# Fitting a helical minibinder to a bacterial PIN domain

The chemical problem at this site is that hydrophobic and polar groups lie close together. A binder has to cover exposed isoleucine, leucine and phenylalanine side chains, find partners for the serines and asparagines among them, and accommodate a flank bearing lysine and arginine. The target is a bacterial PIN domain-containing protein, and the starting design is a three-helix minibinder of 63 residues.

Target sequence: MKSKSQRIILDTNLWISFLISKNYAQLDEIIFERKCTLIFSEELLNEFLEVIKRPKLRRFFSQEDTENLIETIEEYAEFIDVSSNVEICRDEKDNFLLSLSKDSNADFLLTGDQDLLVLEKFEKTNILKISQFLATQ

Starting binder sequence: SLREFAESILEEAGGNAAEGGYALLNAYLELADEIDEEDEDEAARRFRQAIDLFNEIVEEQQQ

The two are predicted to dock like this:
């Protein structure tokens, strides 16, 4: 029997990049091979939806791929009500991710944002790139 | 060339398709903010071409 599932936050840019690259192998590994629990919130989902609905960008994202990705998020993600108000970073979006990490007891926050990466760890949460996370067993 | 651009994006991302895809999007958004509306359709066409080339490069690396 497996021990506790790892609790993973993926930042918005990673979710969008799956749509752009049309390569879901890394997401599939996290969900199905490693059986991680994805952590989301309504605010994070709304940020993702706002980006993909921008007029300049809409035609680059397949409606079918977008709908499938949203279904995957709704099926495999645990949605957290965020009440913390972390104020470590200059960017409010980064502070929200740290607040989500705290309130969800996230094990990992996967991001490419240098302002978050420089922290390396916030409370219980390790902050690293998706490539670094997947390089571990 | 556009292919060389797509290759450099993936190389900067260490061969990671997800990290490269977002970098490609950000490059397009920065370019689109700097150009006239008349040129936006051309920028969008070039971005589509860059996405297609990027995906070809990623697929080639997974053979």
């Amino acid at each position: 029997m497996k021990s506790k599932s790892q609790r993973i936050i993926l930042d918005t840019n990673l979710w969008i990049s799956f749509l752009i690259s049309k390569n879901y192998a890394q997401l599939d590994e996290i969900i199905f091979e490693r059986k991680c629990t994805l952590i989301f919130s309504e605010e994070l989902l709304n940020e993702f939806l706002e980006v993909i609905k921008r007029p300049k960008l809409r035609r680059f994202f397949s409606q079918e791929d977008t709908e499938n990705l949203i279904e995957t998020i709704e099926e495999y993600a645990e949605f957290i009500d965020v009440s913390s108000n972390v104020e470590i970073c200059r960017d409010e979006k980064d502070n929200f991710l740290l607040s989500l990490s705290k309130d969800s007891n996230a094990d990992f926050l996967l991001t490419g944002d240098q302002d978050l990466l420089v922290l390396e760890k916030f409370e219980k949460t390790n902050i690293l790139k998706i490539s670094q996370f997947l390089a571990t067993q | 060339s556009l292919r060389e651009f797509a290759e450099s994006i993936l190389e900067e991302a260490g061969g990671n398709a997800a990290e490269g895809g977002y970098a490609l999007l950000n490059a397009y958004l920065e370019l689109a903010d700097e150009i006239d509306e008349e040129d936006e359709d051309e920028a969008a066409r070039r971005f589509r071409q860059a996405i297609d080339l990027f995906n070809e490069i990623v697929e080639e690396q997974q053979q």

All structures and binding outcomes here are computed predictions, and none has been measured. Each trial alters the best design so far, called the baseline, which is initially the starting design.

## Trial 1: D41S

Binder D41, on helix 3, forms a salt bridge with target R59, and here it becomes serine. The thing to know about D41S is that it weakens the predicted interaction, so the baseline stands.

The variant cannot be placed on the target with confidence. Serine is shorter and uncharged, so the likely cost is the lost attraction to the arginine.

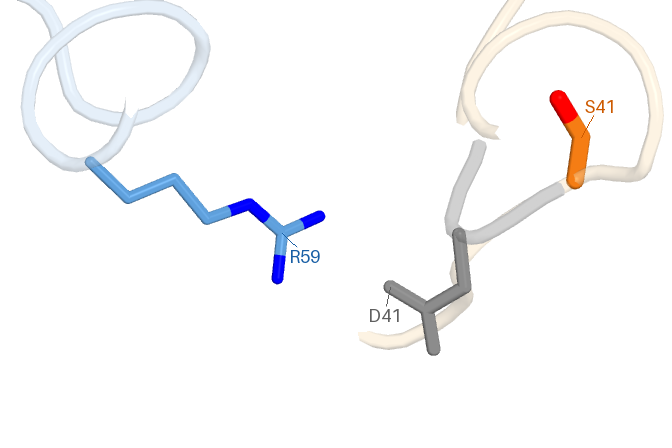
D41S laid onto the baseline pose near target R59, with the old side chain in gray, the new one in orange and target residues in blue. Dashes in these pictures mark polar contacts in a single prediction; some don't hold up in repeat predictions, and the text doesn't count them.

## Trial 2: L25Y

Binder L25, on helix 2, rests against target I16, I20 and L57. Once tyrosine takes its place, the binder is predicted to hold the target about as before, and the baseline keeps leucine.

The tyrosine retains those contacts and also reaches target N13. There seems to be room for a ring here, but little reward for it.

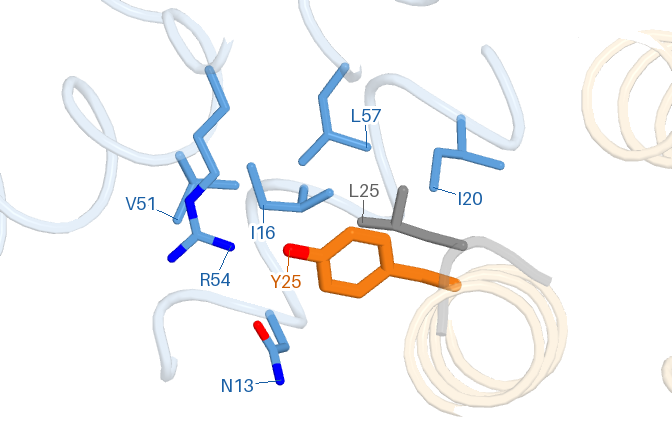
L25Y among target N13, I16, I20, V51, R54 and L57.

## Trial 3: F47S

Binder F47, on helix 3, lies against target F60. Changing it to serine makes predicted binding weaker, and the change is dropped.

No reliable arrangement of the complex emerges. A small hydroxyl side chain probably cannot cover the target's phenyl ring, and it may also leave a gap in the binder's own packing.

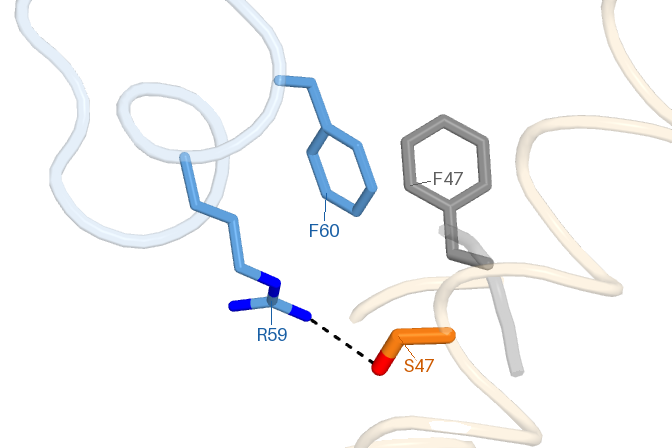
F47S beside target R59 and F60.

## Trial 4: F54W

Farther along helix 3, binder F54 touches target S21, and this trial enlarges it to tryptophan. F54W leaves the predicted interaction essentially alone, so phenylalanine stays.

Tryptophan touches the same serine. Binder E19 gains a hydrogen bond to the backbone of target I130, and binder F47 reaches target I20. Meanwhile binder R48 loses its hydrogen bond to the backbone of target R59, and binder N55 leaves target S21. These shifts may simply offset one another.

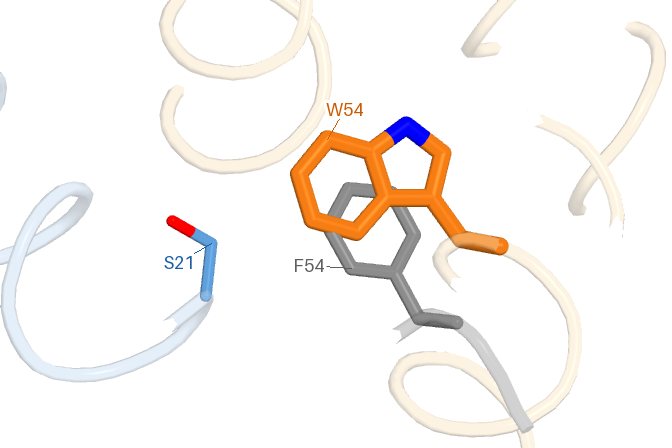
F54W next to target S21.

## Trial 5: L25F and Y28P

Binder L25, which contacts target I16, I20 and L57, becomes phenylalanine, while binder Y28, which contacts target L57 and F60, becomes proline. With both in place, the binder is predicted to bind more loosely, and neither is kept.

The modelled placement is uncertain. Proline is my main suspect, since it removes an aromatic contact and lacks the backbone NH that helix 2 uses for hydrogen bonding. The trial cannot separate its effect from that of L25F.

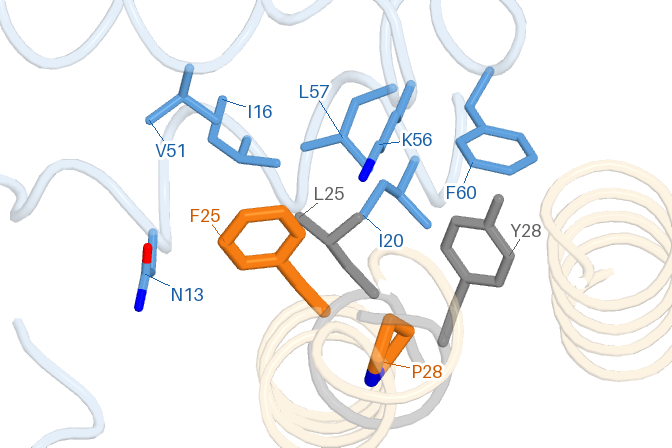
L25F and Y28P with target N13, I16, I20, V51, K56, L57 and F60.

## Trial 6: Y22W

Binder Y22, on helix 2, leans on target N13. Replacing it with tryptophan makes computed binding weaker, so tyrosine remains.

The resulting pose is too uncertain to read contacts from. The broader indole may fit poorly against this polar patch, and it lacks tyrosine's terminal hydroxyl.

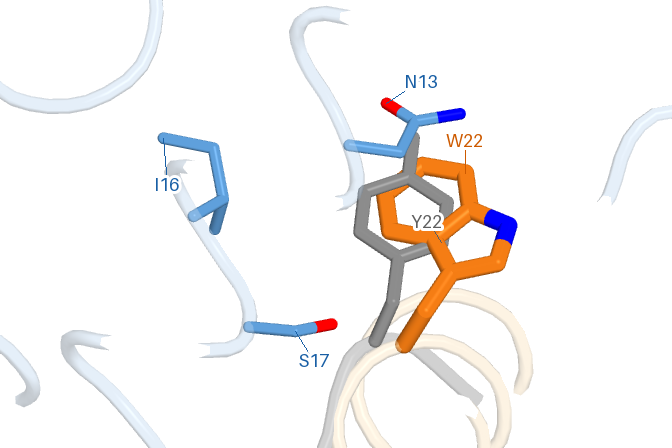
Y22W near target N13, I16 and S17.

## Trial 7: A18S and E19D

Binder A18 touches target F18 and makes a backbone hydrogen bond to target S17. Binder E19 lies against target K129 and I130 and hydrogen-bonds to target S131. They become serine and aspartate, respectively. The thing to know about this pair is that it leaves the predicted interaction much as it is, and the baseline is unchanged.

The serine trades alanine's contacts for a hydrogen bond and packing with target Q26, while the shorter aspartate keeps only the bond to target S131. Binder F47 gains target I20, but binder A17 and A44 lose target N23 and F60, respectively. This looks like an exchange of contacts of similar worth.

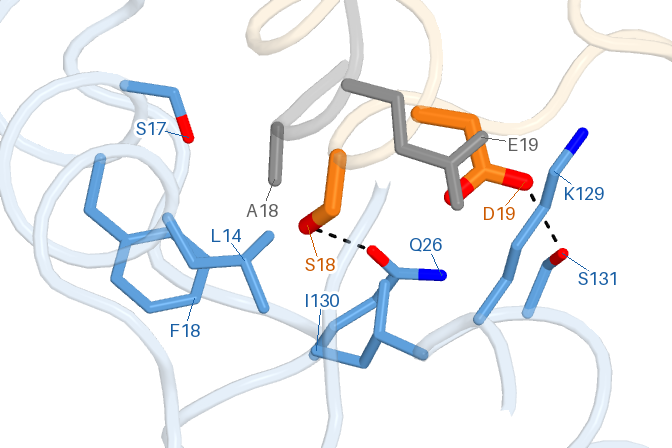
A18S and E19D with target L14, S17, F18, Q26, K129, I130 and S131.

## Trial 8: E19D and L29Y

Binder E19, in contact with target K129, I130 and S131, again becomes aspartate. This time binder L29, which sits against target L57 from helix 2, also becomes tyrosine. With this pair in place, the binder is predicted to bind more tightly, and the variant becomes the baseline.

Binder Y29 keeps target L57 and adds a hydrogen bond to target N13, while binder D19 holds target K129 and S131. Binder Y22 now lies against target T111 and hydrogen-bonds to it and to the backbone of target G112. In exchange, binder A17 loses target N23, and binder A18 loses target S17 and F18.

Tyrosine plausibly suits position 29 because its ring serves the leucine and its hydroxyl the asparagine. Neither change is tried alone, however, so the gain belongs to the pair.

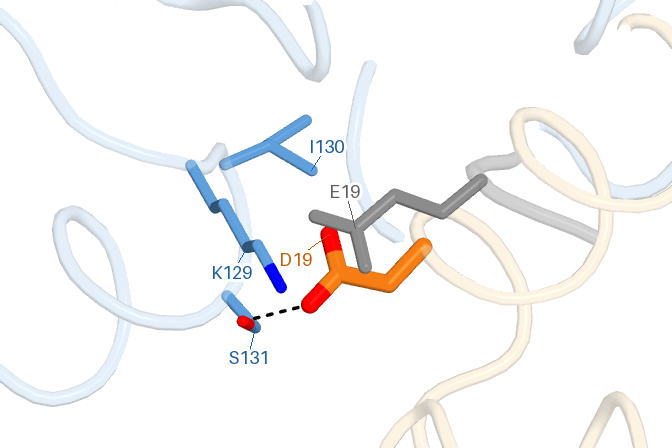
E19D beside target K129, I130 and S131.

## Trial 9: F47I

In the new baseline, binder F47 contacts target I20 and F60. Changing it to isoleucine makes predicted binding weaker, and phenylalanine is retained.

The variant has no dependable pose. Since serine and isoleucine both fall short, hydrophobicity alone seems insufficient here, and the reach and flat face of the ring probably matter.

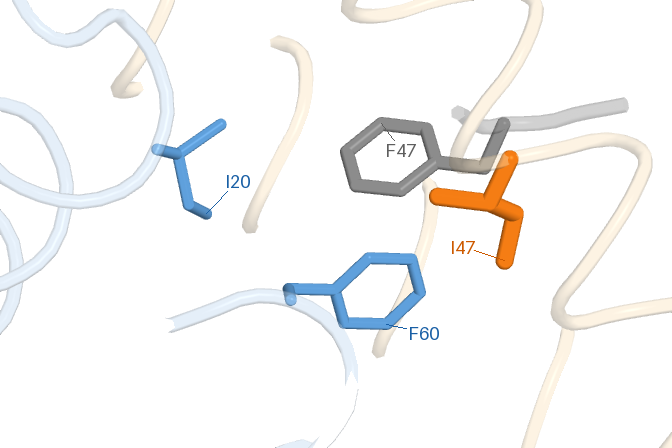
F47I with target I20 and F60.

## Trial 10: N16K and A32I

Binder N16, in the loop before helix 2, hydrogen-bonds to target Q26 and touches target S131. Binder A32, toward the far end of that helix, makes a backbone hydrogen bond to target K56. They become lysine and isoleucine, respectively. Together the changes greatly weaken the predicted interaction, and both are discarded.

There is no trustworthy pose to show why. Lysine may forfeit the hydrogen bond and bring positive charge near target K129, or the branched isoleucine may crowd a close backbone approach. Either or both could be responsible.

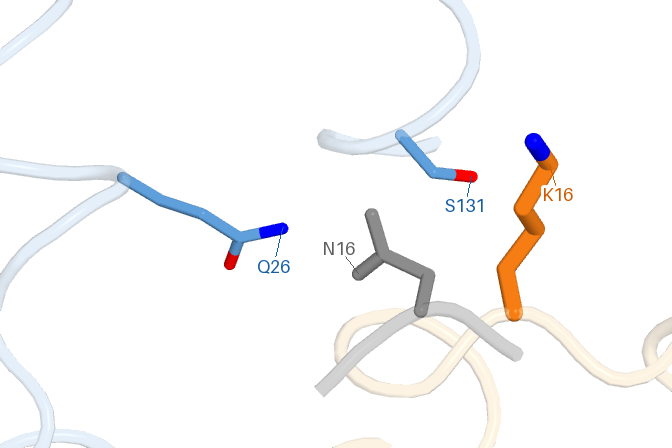
N16K near target Q26 and S131.

## Trial 11: G21Q

Binder G21, within helix 2, only grazes target S17. Once glutamine replaces it, the binder is predicted to bind far more tightly, and G21Q joins the baseline.

The glutamine lies against target S21 and hydrogen-bonds to both it and target N23. Binder A18 regains target F18 and meets target Q26 through packing and a backbone hydrogen bond. The hydrogen bonds from binder N16 to target Q26 and from binder Y22 to target T111 disappear.

The likely explanation is that the amide reaches polar partners across a space that glycine leaves empty. Glutamine also favors a helix more than glycine does, which may steady this segment.

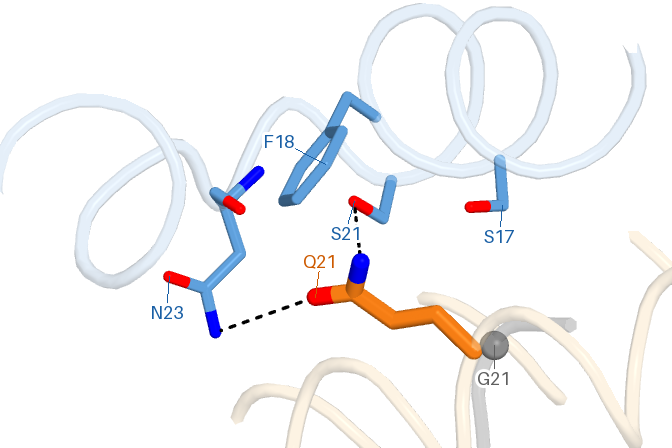
G21Q among target S17, F18, S21 and N23.

## Trial 12: Y29R

Binder Y29 hydrogen-bonds to target N13 and rests against it and target L57. Changing it to arginine makes modelled binding weaker, so the baseline keeps tyrosine.

Arginine preserves the hydrogen bond and the leucine contact, and binder N26 gains a hydrogen bond to target N13. But the new positive charge sits close to target R54 and K93, and binder A18 loses its hold on target F18 and Q26. Repulsion probably outweighs what the hydrogen bonds supply.

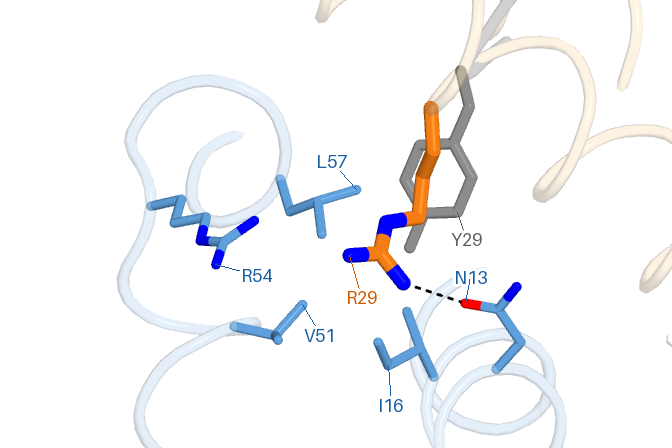
Y29R with target N13, I16, V51, R54 and L57.

## Trial 13: E40L

Binder E40, on helix 3, makes only glancing contact with target K56 and R59, and here it becomes leucine. The thing to know about E40L is that it strengthens the predicted interaction, so it is carried forward.

Leucine settles against target P55 and K56. Binder E37 also reaches target P55, and binder Y29 reaches target K56. Binder Q21 loses its hydrogen bond to target N23, while binder Y22 and Y28 lose contact with target T111 and L57, respectively.

An acid looks natural beside basic residues, but this glutamate forms no steady salt bridge. Leucine probably does more by covering the proline ring and the hydrocarbon stem of the lysine.

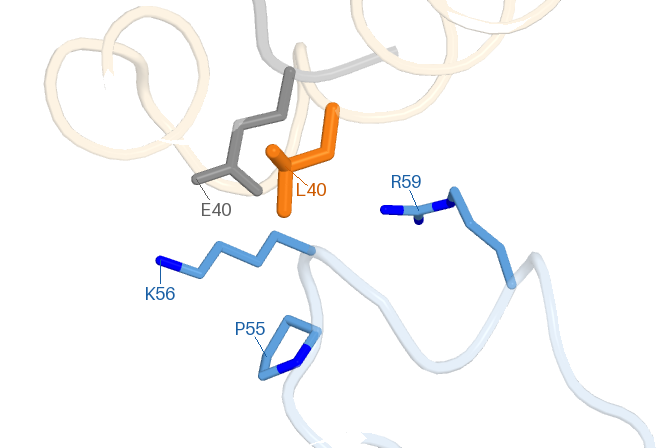
E40L beside target P55, K56 and R59.

## Trial 14: E30D and L31A

Binder E30 and L31, on helix 2, have no persistent contact with the target. Once they become aspartate and alanine, the binder is expected to bind about as before, and the baseline stands.

Neither replacement engages the target, which probably explains the tolerance. Binder Y22 loses its hydrogen bond to the backbone of target G112 without evident cost.

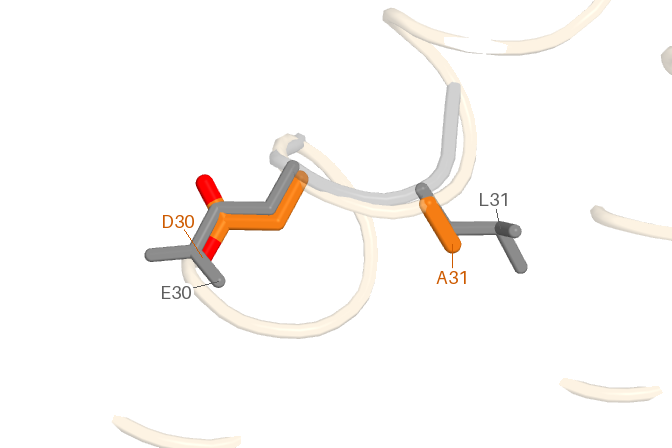
E30D and L31A, with no target residue close enough to draw.

## Trial 15: I9V

Binder I9, on helix 1, has no regular partner on the target. Shortening it to valine makes predicted binding no different to speak of, and isoleucine stays.

Valine also remains clear of the interface, and the binder presumably absorbs the loss of a single carbon.

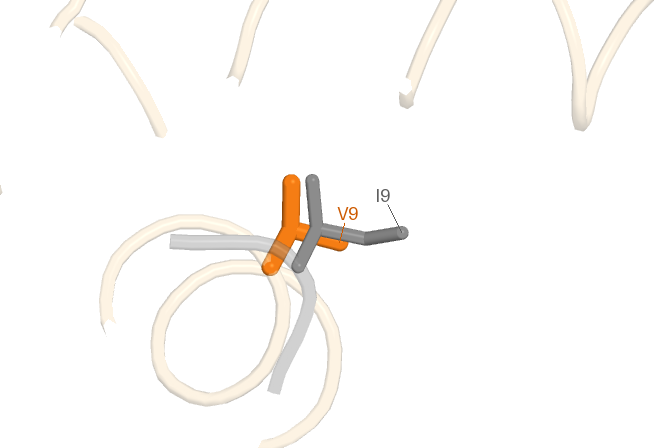
I9V, with no target residue near enough to show.

## Trial 16: Q49E

Binder Q49, on helix 3, makes no lasting target contact, and here it becomes glutamate. Q49E leaves the computed interaction about where it is and is not carried forward.

The glutamate finds no target partner either, so its charge probably lies too far away to matter.

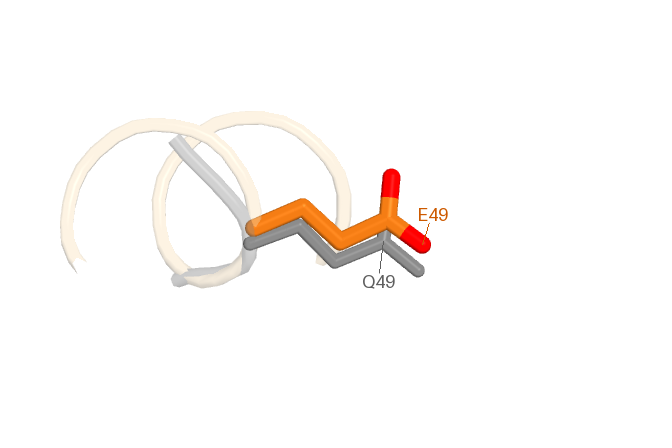
Q49E, with no target residue within drawing range.

## The final design

The best design is the baseline from trial 13, carrying E19D, G21Q, L29Y and E40L. It is predicted to bind far better than the starting design, and its interface is modelled with confidence.

Final binder sequence: SLREFAESILEEAGGNAADGQYALLNAYYELADEIDEEDLDEAARRFRQAIDLFNEIVEEQQQ

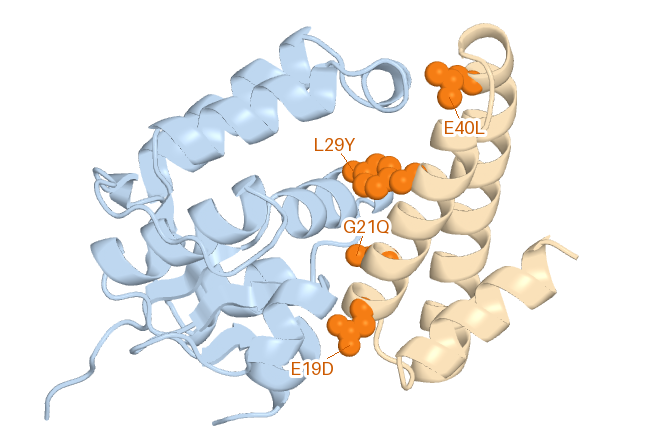
The final complex, with the target in pale blue, the binder in pale orange and side chains that differ from the start as orange spheres.

## What this target wants from a binder

The predictions favor an interface carried by helices 2 and 3. Along helix 2, they favor neutral side chains that can both pack and hydrogen-bond. Glutamine at binder position 21, facing target S21, gives the largest gain from a single change. Tyrosine at 29 spans target N13, K56 and L57, although its benefit is seen together with aspartate at 19, which bonds to target S131. Tyrosine at 22 ends up hydrogen-bonded to target D11 and the backbone of target G112. Binder position 25 accepts leucine or tyrosine against target I16.

Along helix 3, the predictions favor phenylalanine at 47 against target I20 and F60, leucine at 40 against target P55 and K56, and aspartate at 41 paired with target R59. Positions 40 and 41 together suggest that an acid earns its place on this basic flank when it forms a salt bridge, and that hydrophobic packing can otherwise serve better. Binder D33 also pairs with target K56, though no trial tests it.

The predictions disfavor serine at binder position 41, serine or isoleucine at 47, tryptophan at 22, and arginine at 29 near target R54 and K93. They also disfavor L25F with Y28P and, strongly, N16K with A32I, without assigning blame within either pair. The changes tried away from the interface, at binder positions 9, 30, 31 and 49, are tolerated but bring no predicted gain.